The target is an N-acetyltransferase domain-containing protein from Neisseriaceae. The binder, a nanobody, covers a surface where greasy residues on strands and helices lie beside charged ones, both acids and arginines. Every structure and outcome here is computed, not measured: a prediction model expects these effects, and real binding may differ.

Target sequence, possibly one domain of the protein: MSEKIILPVLSLGGVRLEPLDVHHETGLREAVCDGEVWKLGVTSAPHPDRVADYIGTALATRLAFAVVDEEAGRVVGTTAYYHFEPQIPRLDIGFTWYAASARRTRINTCCKIMLLDSAFDVLACRCVGWRTDILNLASQRAIERLGAEKDGVLRMHMLRKDGSVRDTVVYSMLREDWCKNREILTGRLAGYGVQV

Starting nanobody, the first reference: QVQLVESGGGLVQAGGSLRLSCAASGYTSSLKYRGWYRQAPGKERELVAGIILDIGMTYYADSVKGRFTISRDNAKNTVYLQMNSLKPEDTAVYYCAAAGRRPGLPDYWGQGTQVTVSS

A model of the two together, with the target as the first chain:
């Protein structure tokens, strides 16, 4: 059993990551309904009626955050650390989804900077990973745009919601790569008009 | 030589506010992290809030979320901790710390300033 990790509250660019808790239920329900995110077959987003169960599972199995848009004053999604391996150290980032209105905004870029700075600089990780469905082209493009490297494909890895079998694409980023990739991401923030 | 000087501590009633300042001097251009830590008697020093100076990313302990705000004035090489809705549990010596971008163990510490919150 690894050491307990107490998640901090992180803020950047008017976006806040705070530890997921049961009081986020209403906000996450509203977020998942924005663009009917649960209907995307390749995402982990829950049906609106199952948000309470989703939070319970997240609290039991991973280090989850609620994503808050401070300018709008509402929850717009969730993300998490999972698979923490303290001996390396390394972890994965995932279980990420946003309300449709929050996509293609500063929200994802701010979240990635906060999560990666915290993983590499606070948790002292040497490596951060991602796993995504081979059919989820949007997720693959987003991960590759961070500067992550494709490590491979896990064939017949798991079941999708509809019972079909998923191949999973595996990505990683090393601590050595983060300094350069961080500059690219922070430059992207300026393109959204976020002052740093 | 790097120096960090805290100010603004004192005695305040529960529910009150205080603002701490930490002025840095010396060769600090490579020290992008600033943090506020606190230590109550008989307890370990703990992170309260931190900031990465180049992008303004902030860190908070969950116990101070919504009550404390860290901010910076890069022109004065100074960081602030605005502490609102203070509780007796916030009583501690508060320390300013600095490190490179990767905070790990902070490399430099101030002398500390006492904050006492009476009931």
């Amino acid at each position: 059993m690894s050491e307990k990790i107490i998640l901090p509250v992180l803020s950047l660019g008017g976006v806040r990551l705070e530890p997921l808790d049961v009081h986020h239920e209403t906000g996450l329900r509203e977020a998942v309904c924005d663009g009917e995110v649960w209907k995307l077959g390749v995402t982990s987003a829950p049906h609106p009626d199952r948000v309470a169960d989703y939070i319970g599972t997240a609290l039991a199995t991973r280090l989850a955050f609620a994503v808050v848009d401070e300018e709008a004053g509402r929850v717009v999604g969730t993300t998490a650390y999972y698979h923490f391996e303290p001996q390396i150290p390394r972890l994965d980032i995932g279980f990420t989804w946003y309300a449709a209105s929050a996509r293609r905004t500063r929200i994802n870029t701010c979240c990635k900077i906060m999560l990666l700075d915290s993983a590499f600089d606070v948790l002292a990780c040497r490596c951060v990973g991602w796993r995504t469905d081979i059919l989820n082209l949007a997720s693959q493009r987003a991960i590759e745009r961070l500067g992550a490297e494709k490590d491979g494909v896990l064939r017949m890895h798991m079941l999708r919601k509809d019972g079909s079998v998923r191949d999973t694409v595996v990505y990683s980023m090393l601590r050595e790569d983060w300094c350069k990739n961080r500059e690219i991401l922070t430059g992207r923030l300026a393109g959204y008009g976020v002052q740093v | 030589q790097v120096q960090l000087v805290e100010s603004g501590g004192g005695l305040v009633q529960a529910g009150g506010s205080l603002r701490l300042s930490c002025a840095a001097s010396g060769y600090t251009s490579s020290l992008k992290y600033r943090g506020w830590y606190r230590q109550a008697p008989g307890k370990e020093r703990e992170l309260v809030a931190g900031i990465i100076l180049d992008i303004g990313m902030t860190y908070y302990a969950d116990s101070v979320k919504g009550r404390f705000t860290i901010s910076r004035d890069n022109a004065k090489n100074t960081v602030y901790l605005q502490m609102n809705s203070l509780k007796p549990e916030d009583t501690a010596v508060y320390y300013c710390a600095a490190a490179g971008r990767r905070p790990g163990l902070p490399d430099y510490w101030g002398q500390g300033t006492q904050v006492t919150v009476s009931s």

Residues are numbered sequentially along each chain, not by an antibody scheme. The binder's CDR2 lies over the target's Leu10, Ser11 and Leu12 and reaches Met114, Asp117 and Val122. Its Asp54 pairs with the target's Arg182, and Ile55 packs on Leu12, Thr186 and Val196. Binder residues Thr58 and Tyr60 make backbone hydrogen bonds with the target's Ser11 and Val9. In CDR3, Arg101 and Arg102 sit among the target's Asp121, Arg175 and Arg182.

The first candidate carries Met57Leu, in CDR2. Met57 packs on the target's Leu10, Met114 and Asp117. Does one nonpolar side chain replace another without cost?

Result: Computed binding goes down, and the reference stays. The model offers no dependable placement for Leu57, so its contacts cannot be read. Both residues are nonpolar, so a difference in shape is a likelier cause than lost greasiness.

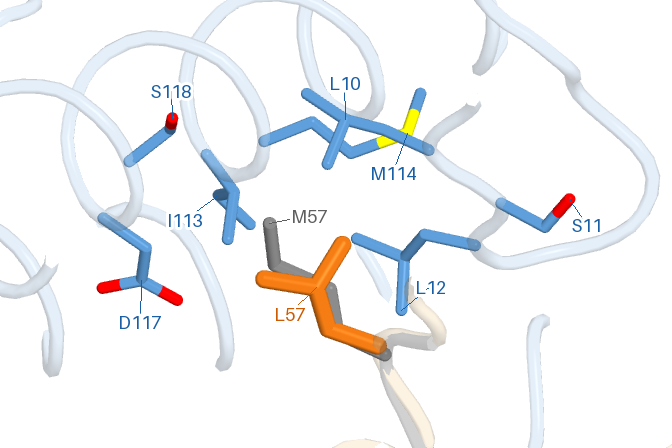
Met57Leu in close-up, with the old side chain gray, the new one orange and the target's Leu10, Leu12, Met114 and Asp117 among the residues in blue. Each close-up shows one of several predicted models, with close polar atoms joined by dashes; some don't hold up in repeat predictions, and the text doesn't count them.

Next come two CDR2 mutations together, Ile52Val+Asp54Pro. Ile52 only grazes the target's Arg182, while Asp54 forms a salt bridge with it. What happens to the pair's predicted affinity?

Result: It falls, and the reference is unchanged. Neither new residue is placed with confidence. Proline has no charge to offer Arg182, which may matter, but the candidate cannot separate the two mutations.

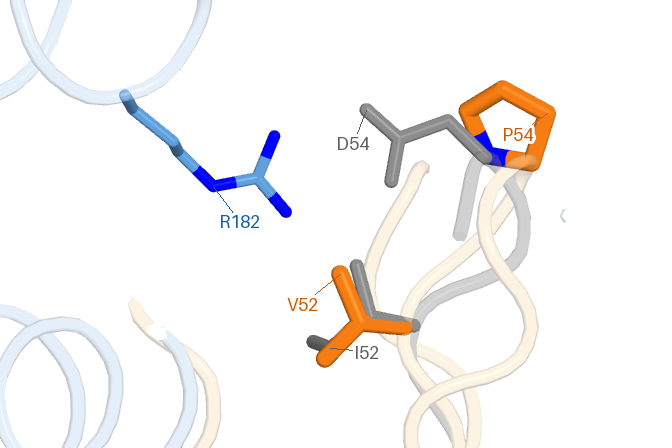
Ile52Val+Asp54Pro laid onto the earlier design's pose, with the target's Arg182.

Asp54Ser now stands alone. Serine is small and polar but uncharged, and it replaces the acid that bridges to the target's Arg182. Is polarity enough here?

Result: The mutation is predicted to be harmful, so Asp54 remains. Ser54 has no reliable modelled position. The likely reason is the lost negative charge opposite an arginine.

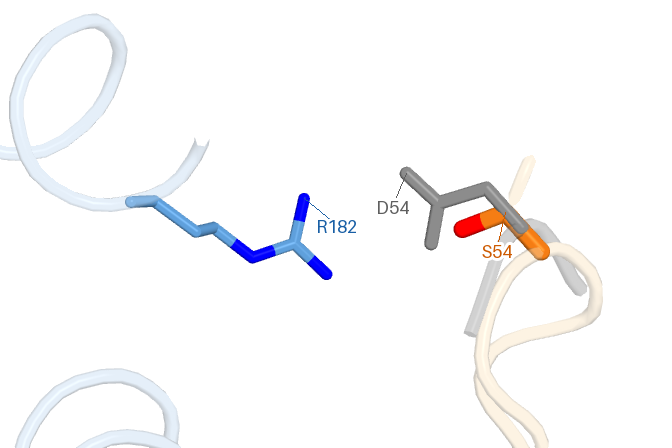
Asp54Ser in close-up, with the target's Arg182.

Consider Tyr59Lys+Arg102Phe. Tyr59, in CDR2, packs on the target's Leu10 and Val122. Arg102, in CDR3, forms a salt bridge with the target's Asp121 and packs on it and on Arg175, whose like charge is close by. Can the two positions trade character, one gaining a charge and the other a ring?

Result: Predicted affinity falls, and the reference holds. The new contacts are too uncertain to describe. Lysine brings charge to a greasy patch and phenylalanine gives up the charge facing Asp121; either could contribute, and the share of each is unknown.

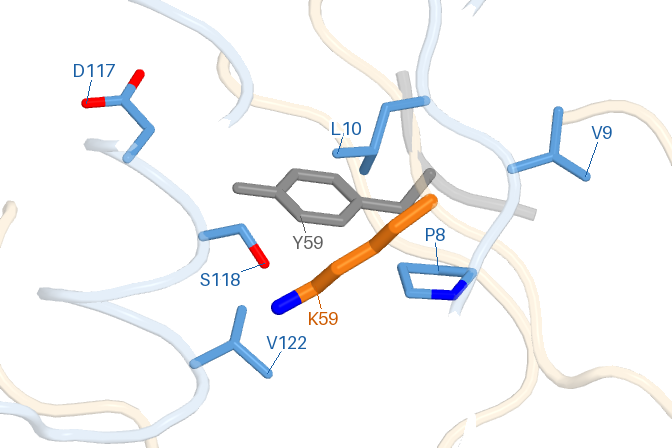
Tyr59Lys in close-up, with target residues including Leu10 and Val122.

Another pair is Asp54Ala+Gly104Phe. Asp54 still bridges to the target's Arg182, and Gly104, in CDR3, just brushes Asp121. Could a large ring at 104 make up for a missing acid at 54?

Result: Computed binding goes down, with no change of reference. Neither Ala54 nor Phe104 gets a trustworthy pose. Removing the charge opposite Arg182 is a plausible cost, though Phe104 may add its own.

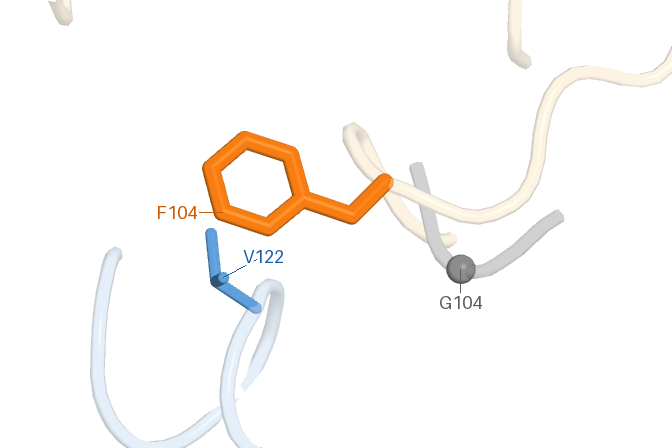
Gly104Phe laid onto the earlier design's pose, with the target's Val122.

Now take Ile52Phe+Gly104Ala. As before, Ile52 grazes the target's Arg182 and Gly104 brushes Asp121. One mutation adds a ring, the other a single methyl group. Is the pair helpful, harmless or harmful?

Result: It is predicted to be helpful, by a large margin, and the design with Phe52 and Ala104 becomes the reference. Phe52 touches the target's Asp121 lightly, and Ala104 touches Asp121 and Val122 just as lightly. Such faint contacts do not explain so large a gain, and neither mutation can claim it alone.

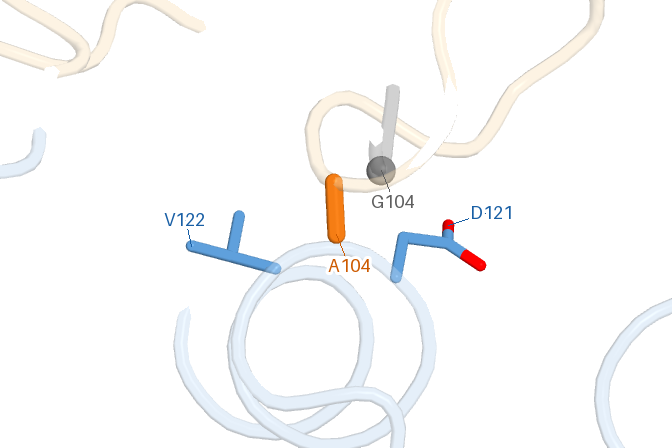
Gly104Ala in close-up, with the target's Asp121 and Val122.

On this new reference, a candidate carries Thr58Tyr. Thr58, in CDR2, shares a backbone-to-backbone hydrogen bond with the target's Ser11. Since the bond does not use the side chain, does a tyrosine pass unnoticed?

Result: Far from it: computed binding goes down sharply, and Thr58 stays. Tyr58 has no well-defined modelled contacts. A broad aromatic ring may simply fit poorly at this spot.

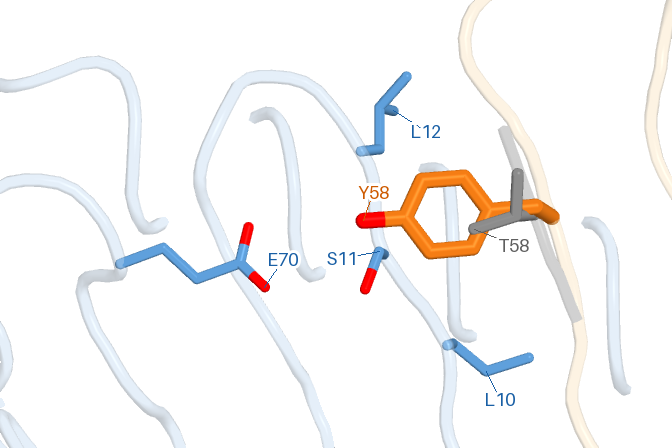
Thr58Tyr laid onto the earlier design's pose, with target residues including Ser11 and Glu70.

The next mutation is Arg101Trp, in CDR3. In the current reference Arg101 forms salt bridges with the target's Asp117 and Asp121, and it also packs on Arg182 despite the like charge. Is a large ring a fair exchange?

Result: Predicted affinity falls a long way, so Arg101 is kept. The model is unsure where Trp101 goes. Tryptophan cannot answer two acids with a positive charge, which is the probable reason.

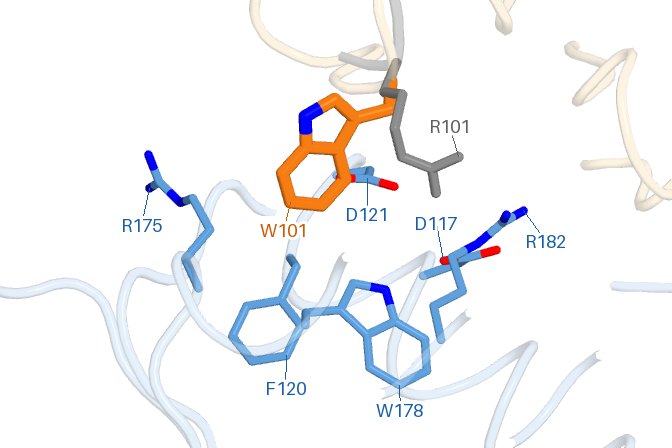
Arg101Trp in close-up, with target residues including Asp117, Asp121 and Arg182.

Its neighbor gets the same treatment in Arg102Trp. In this reference Arg102 packs on the target's Arg175, with two like charges close together. Does removing one of them bring relief?

Result: The mutation is predicted to be strongly harmful, and the reference stands. Trp102 packs on the target's Phe120, Asp121 and Arg175, and the binder's Phe52 now packs on Asp121, while Pro103 loses Val122. More packing does not mean a better prediction here; an uncharged ring may suit this charged ground poorly.

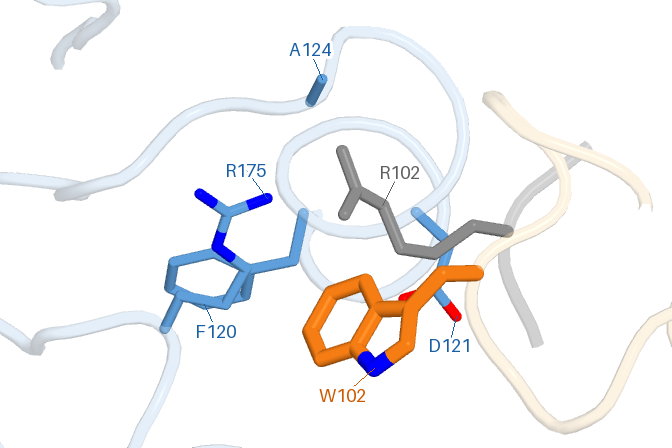
Arg102Trp in close-up, with target residues including Phe120, Asp121 and Arg175.

Asp54Glu keeps the negative charge and lengthens the side chain that bridges to the target's Arg182. Is charge all that position 54 needs?

Result: Apparently not, since computed binding goes down by a large amount and Asp54 remains. Glu54 has no confident placement. With the charge preserved, the extra length is the likeliest problem.

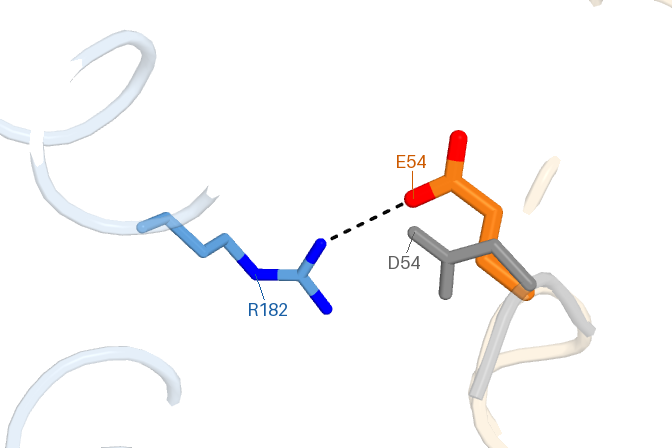
Asp54Glu in close-up, with the target's Arg182.

Position 58 returns with Thr58Asn, a modest swap between polar residues. Thr58 still holds its backbone hydrogen bond with the target's Ser11. Does the candidate overtake the reference?

Result: No; predicted affinity falls, and threonine stays. Asn58 keeps the bond to Ser11. Elsewhere in the binder, Phe52 now packs on the target's Asp121, while Met57 no longer packs on Leu10. These contacts do not settle why the candidate loses.

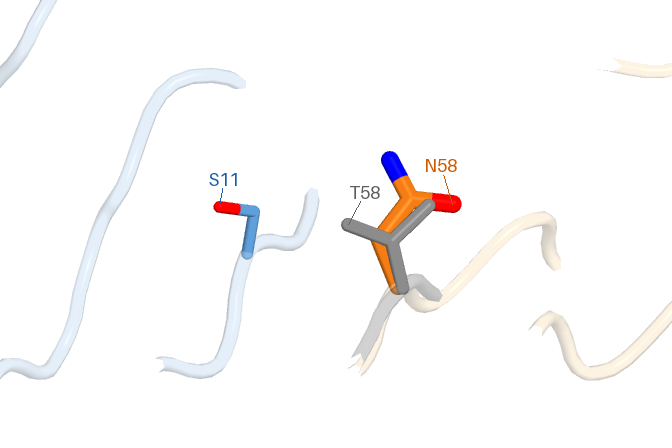
Thr58Asn in close-up, with the target's Ser11.

The same threonine, with the same bond to the target's Ser11, now gives way to a long, positive side chain in Thr58Lys. Which way does the prediction move?

Result: Computed binding goes up markedly, and the design with Lys58 becomes the reference. The backbone bond to Ser11 persists. Yet Met57 again loses the target's Leu10, and Arg101 loses both its salt bridge with Asp117 and its packing on Arg182. The listed contacts therefore do not explain the gain, and the loss at Leu10 cannot by itself account for asparagine's failure.

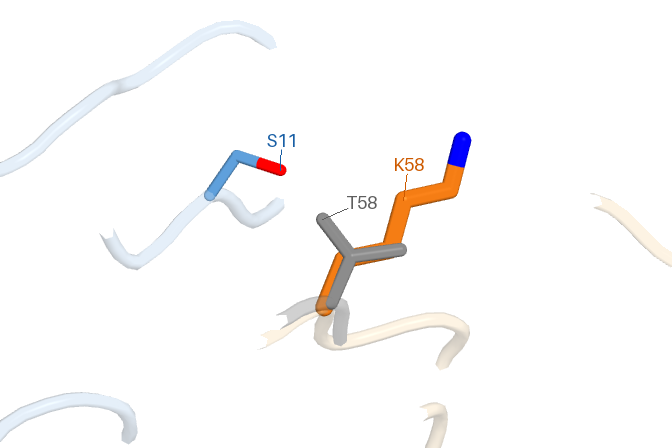
Thr58Lys in close-up, with the target's Ser11.

Met57Leu comes back, joined by a CDR3 mutation: Met57Leu+Pro103Ile. Met57 now packs on the target's Leu12, Met114 and Asp117, and Pro103 on Asp121 and Val122. Does leucine fare differently in this setting?

Result: Predicted affinity falls, and neither mutation is carried forward. Leu57 keeps those three contacts and adds Ile113. Ile103 keeps Val122 and gains a backbone-to-backbone hydrogen bond with Asp121. The contacts look sound, so they leave the drop unexplained.

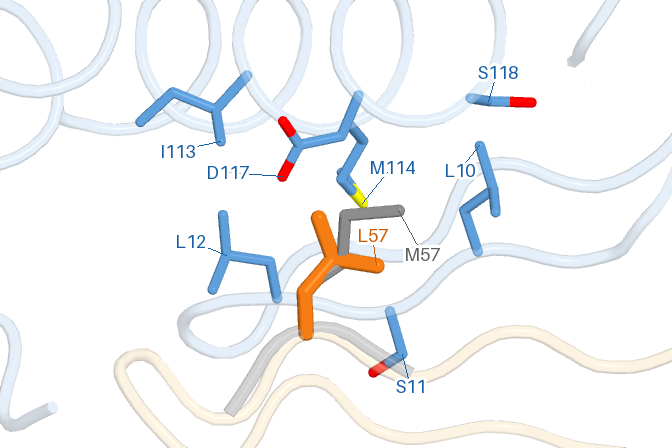
Met57Leu in close-up, with target residues including Leu12, Ile113, Met114 and Asp117.

One more mutation joins that pair, giving Phe52Thr+Met57Leu+Pro103Ile. In the reference Phe52 packs on the target's Asp121; Met57 and Pro103 touch what they did before. Does giving up the ring at 52 deepen the loss or reverse it?

Result: It reverses it. The trio is predicted to be helpful, and all three mutations enter the reference. Thr52 only skims the target's Asp117 and Arg182, Leu57 again packs on Leu12, Ile113, Met114 and Asp117, and Ile103 has no lasting contact. Against the previous pair, Phe52Thr is what makes the difference in this setting, perhaps because a small polar residue suits charged surroundings better than a ring.

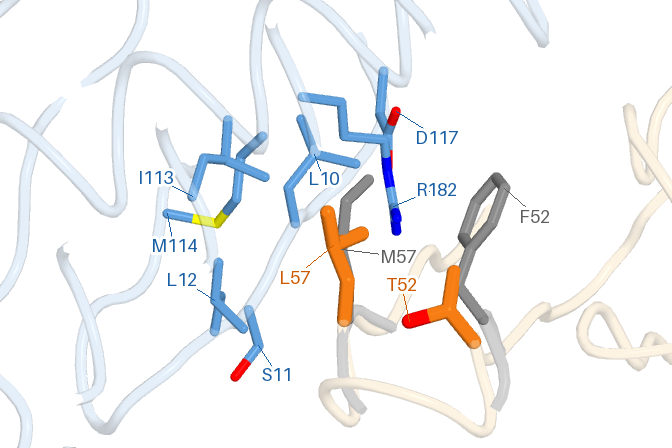
Met57Leu and Phe52Thr in close-up, with target residues including Leu12, Ile113, Asp117 and Arg182.

Finally, Leu105Val trims a CDR3 residue that has no steady contact with the target. Can a mutation matter where nothing touches?

Result: Computed binding goes up, and Val105 joins the reference. It makes no steady target contact either. Elsewhere, the binder's Tyr33 gains a hydrogen bond to the target's Asp117, and Ala104 packs on Asp121. Any effect is presumably indirect, perhaps through the loop's own packing.

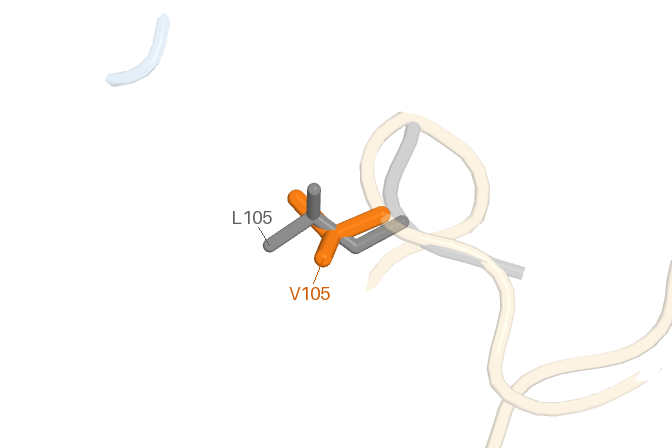
Leu105Val in close-up, with no target residue close enough to be drawn.

This last reference is the overall best, predicted to be far better than the start. It carries Ile52Thr, Met57Leu, Thr58Lys, Pro103Ile, Gly104Ala and Leu105Val.

Final nanobody: QVQLVESGGGLVQAGGSLRLSCAASGYTSSLKYRGWYRQAPGKERELVAGITLDIGLKYYADSVKGRFTISRDNAKNTVYLQMNSLKPEDTAVYYCAAAGRRIAVPDYWGQGTQVTVSS

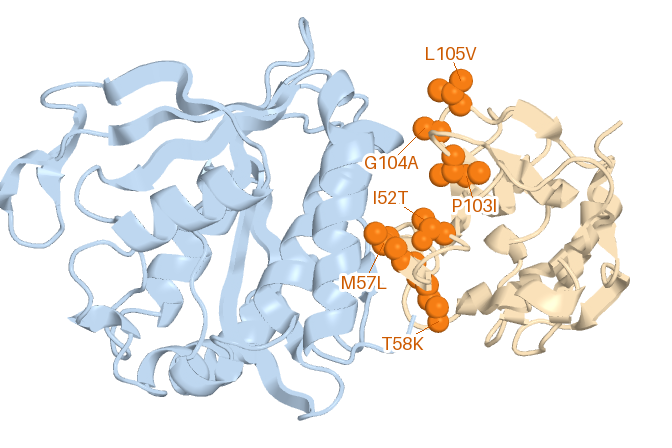
The whole final complex, with the target pale blue, the binder pale orange and the side chains that differ from the start shown as orange spheres.

What does this target want from a binder? The predictions favor aspartate at 54, facing the target's Arg182: serine and glutamate each fail alone, and proline and alanine fail in company. Position 57 calls for a nonpolar side chain over Leu12, Ile113 and Met114, with leucine favored only alongside Thr52 and Ile103. At 58 the predictions favor lysine over threonine, asparagine and especially tyrosine, for reasons the contacts do not show. Tyr59 packs on the target's Pro8, Leu10 and Val122, and its one replacement, lysine, fails in a pair.

In CDR3, arginine is favored at 102, where it hydrogen-bonds to the backbone of the target's Phe120 and packs on Asp121; aromatic replacements do badly there. Arg101 is worth keeping on the evidence of one poor tryptophan, though it has no listed contact in the final design. Small Ala104 belongs to a successful pair, so its own share is uncertain. Avoid removing charges that face opposite charges, and do not assume that added rings or extra packing will help.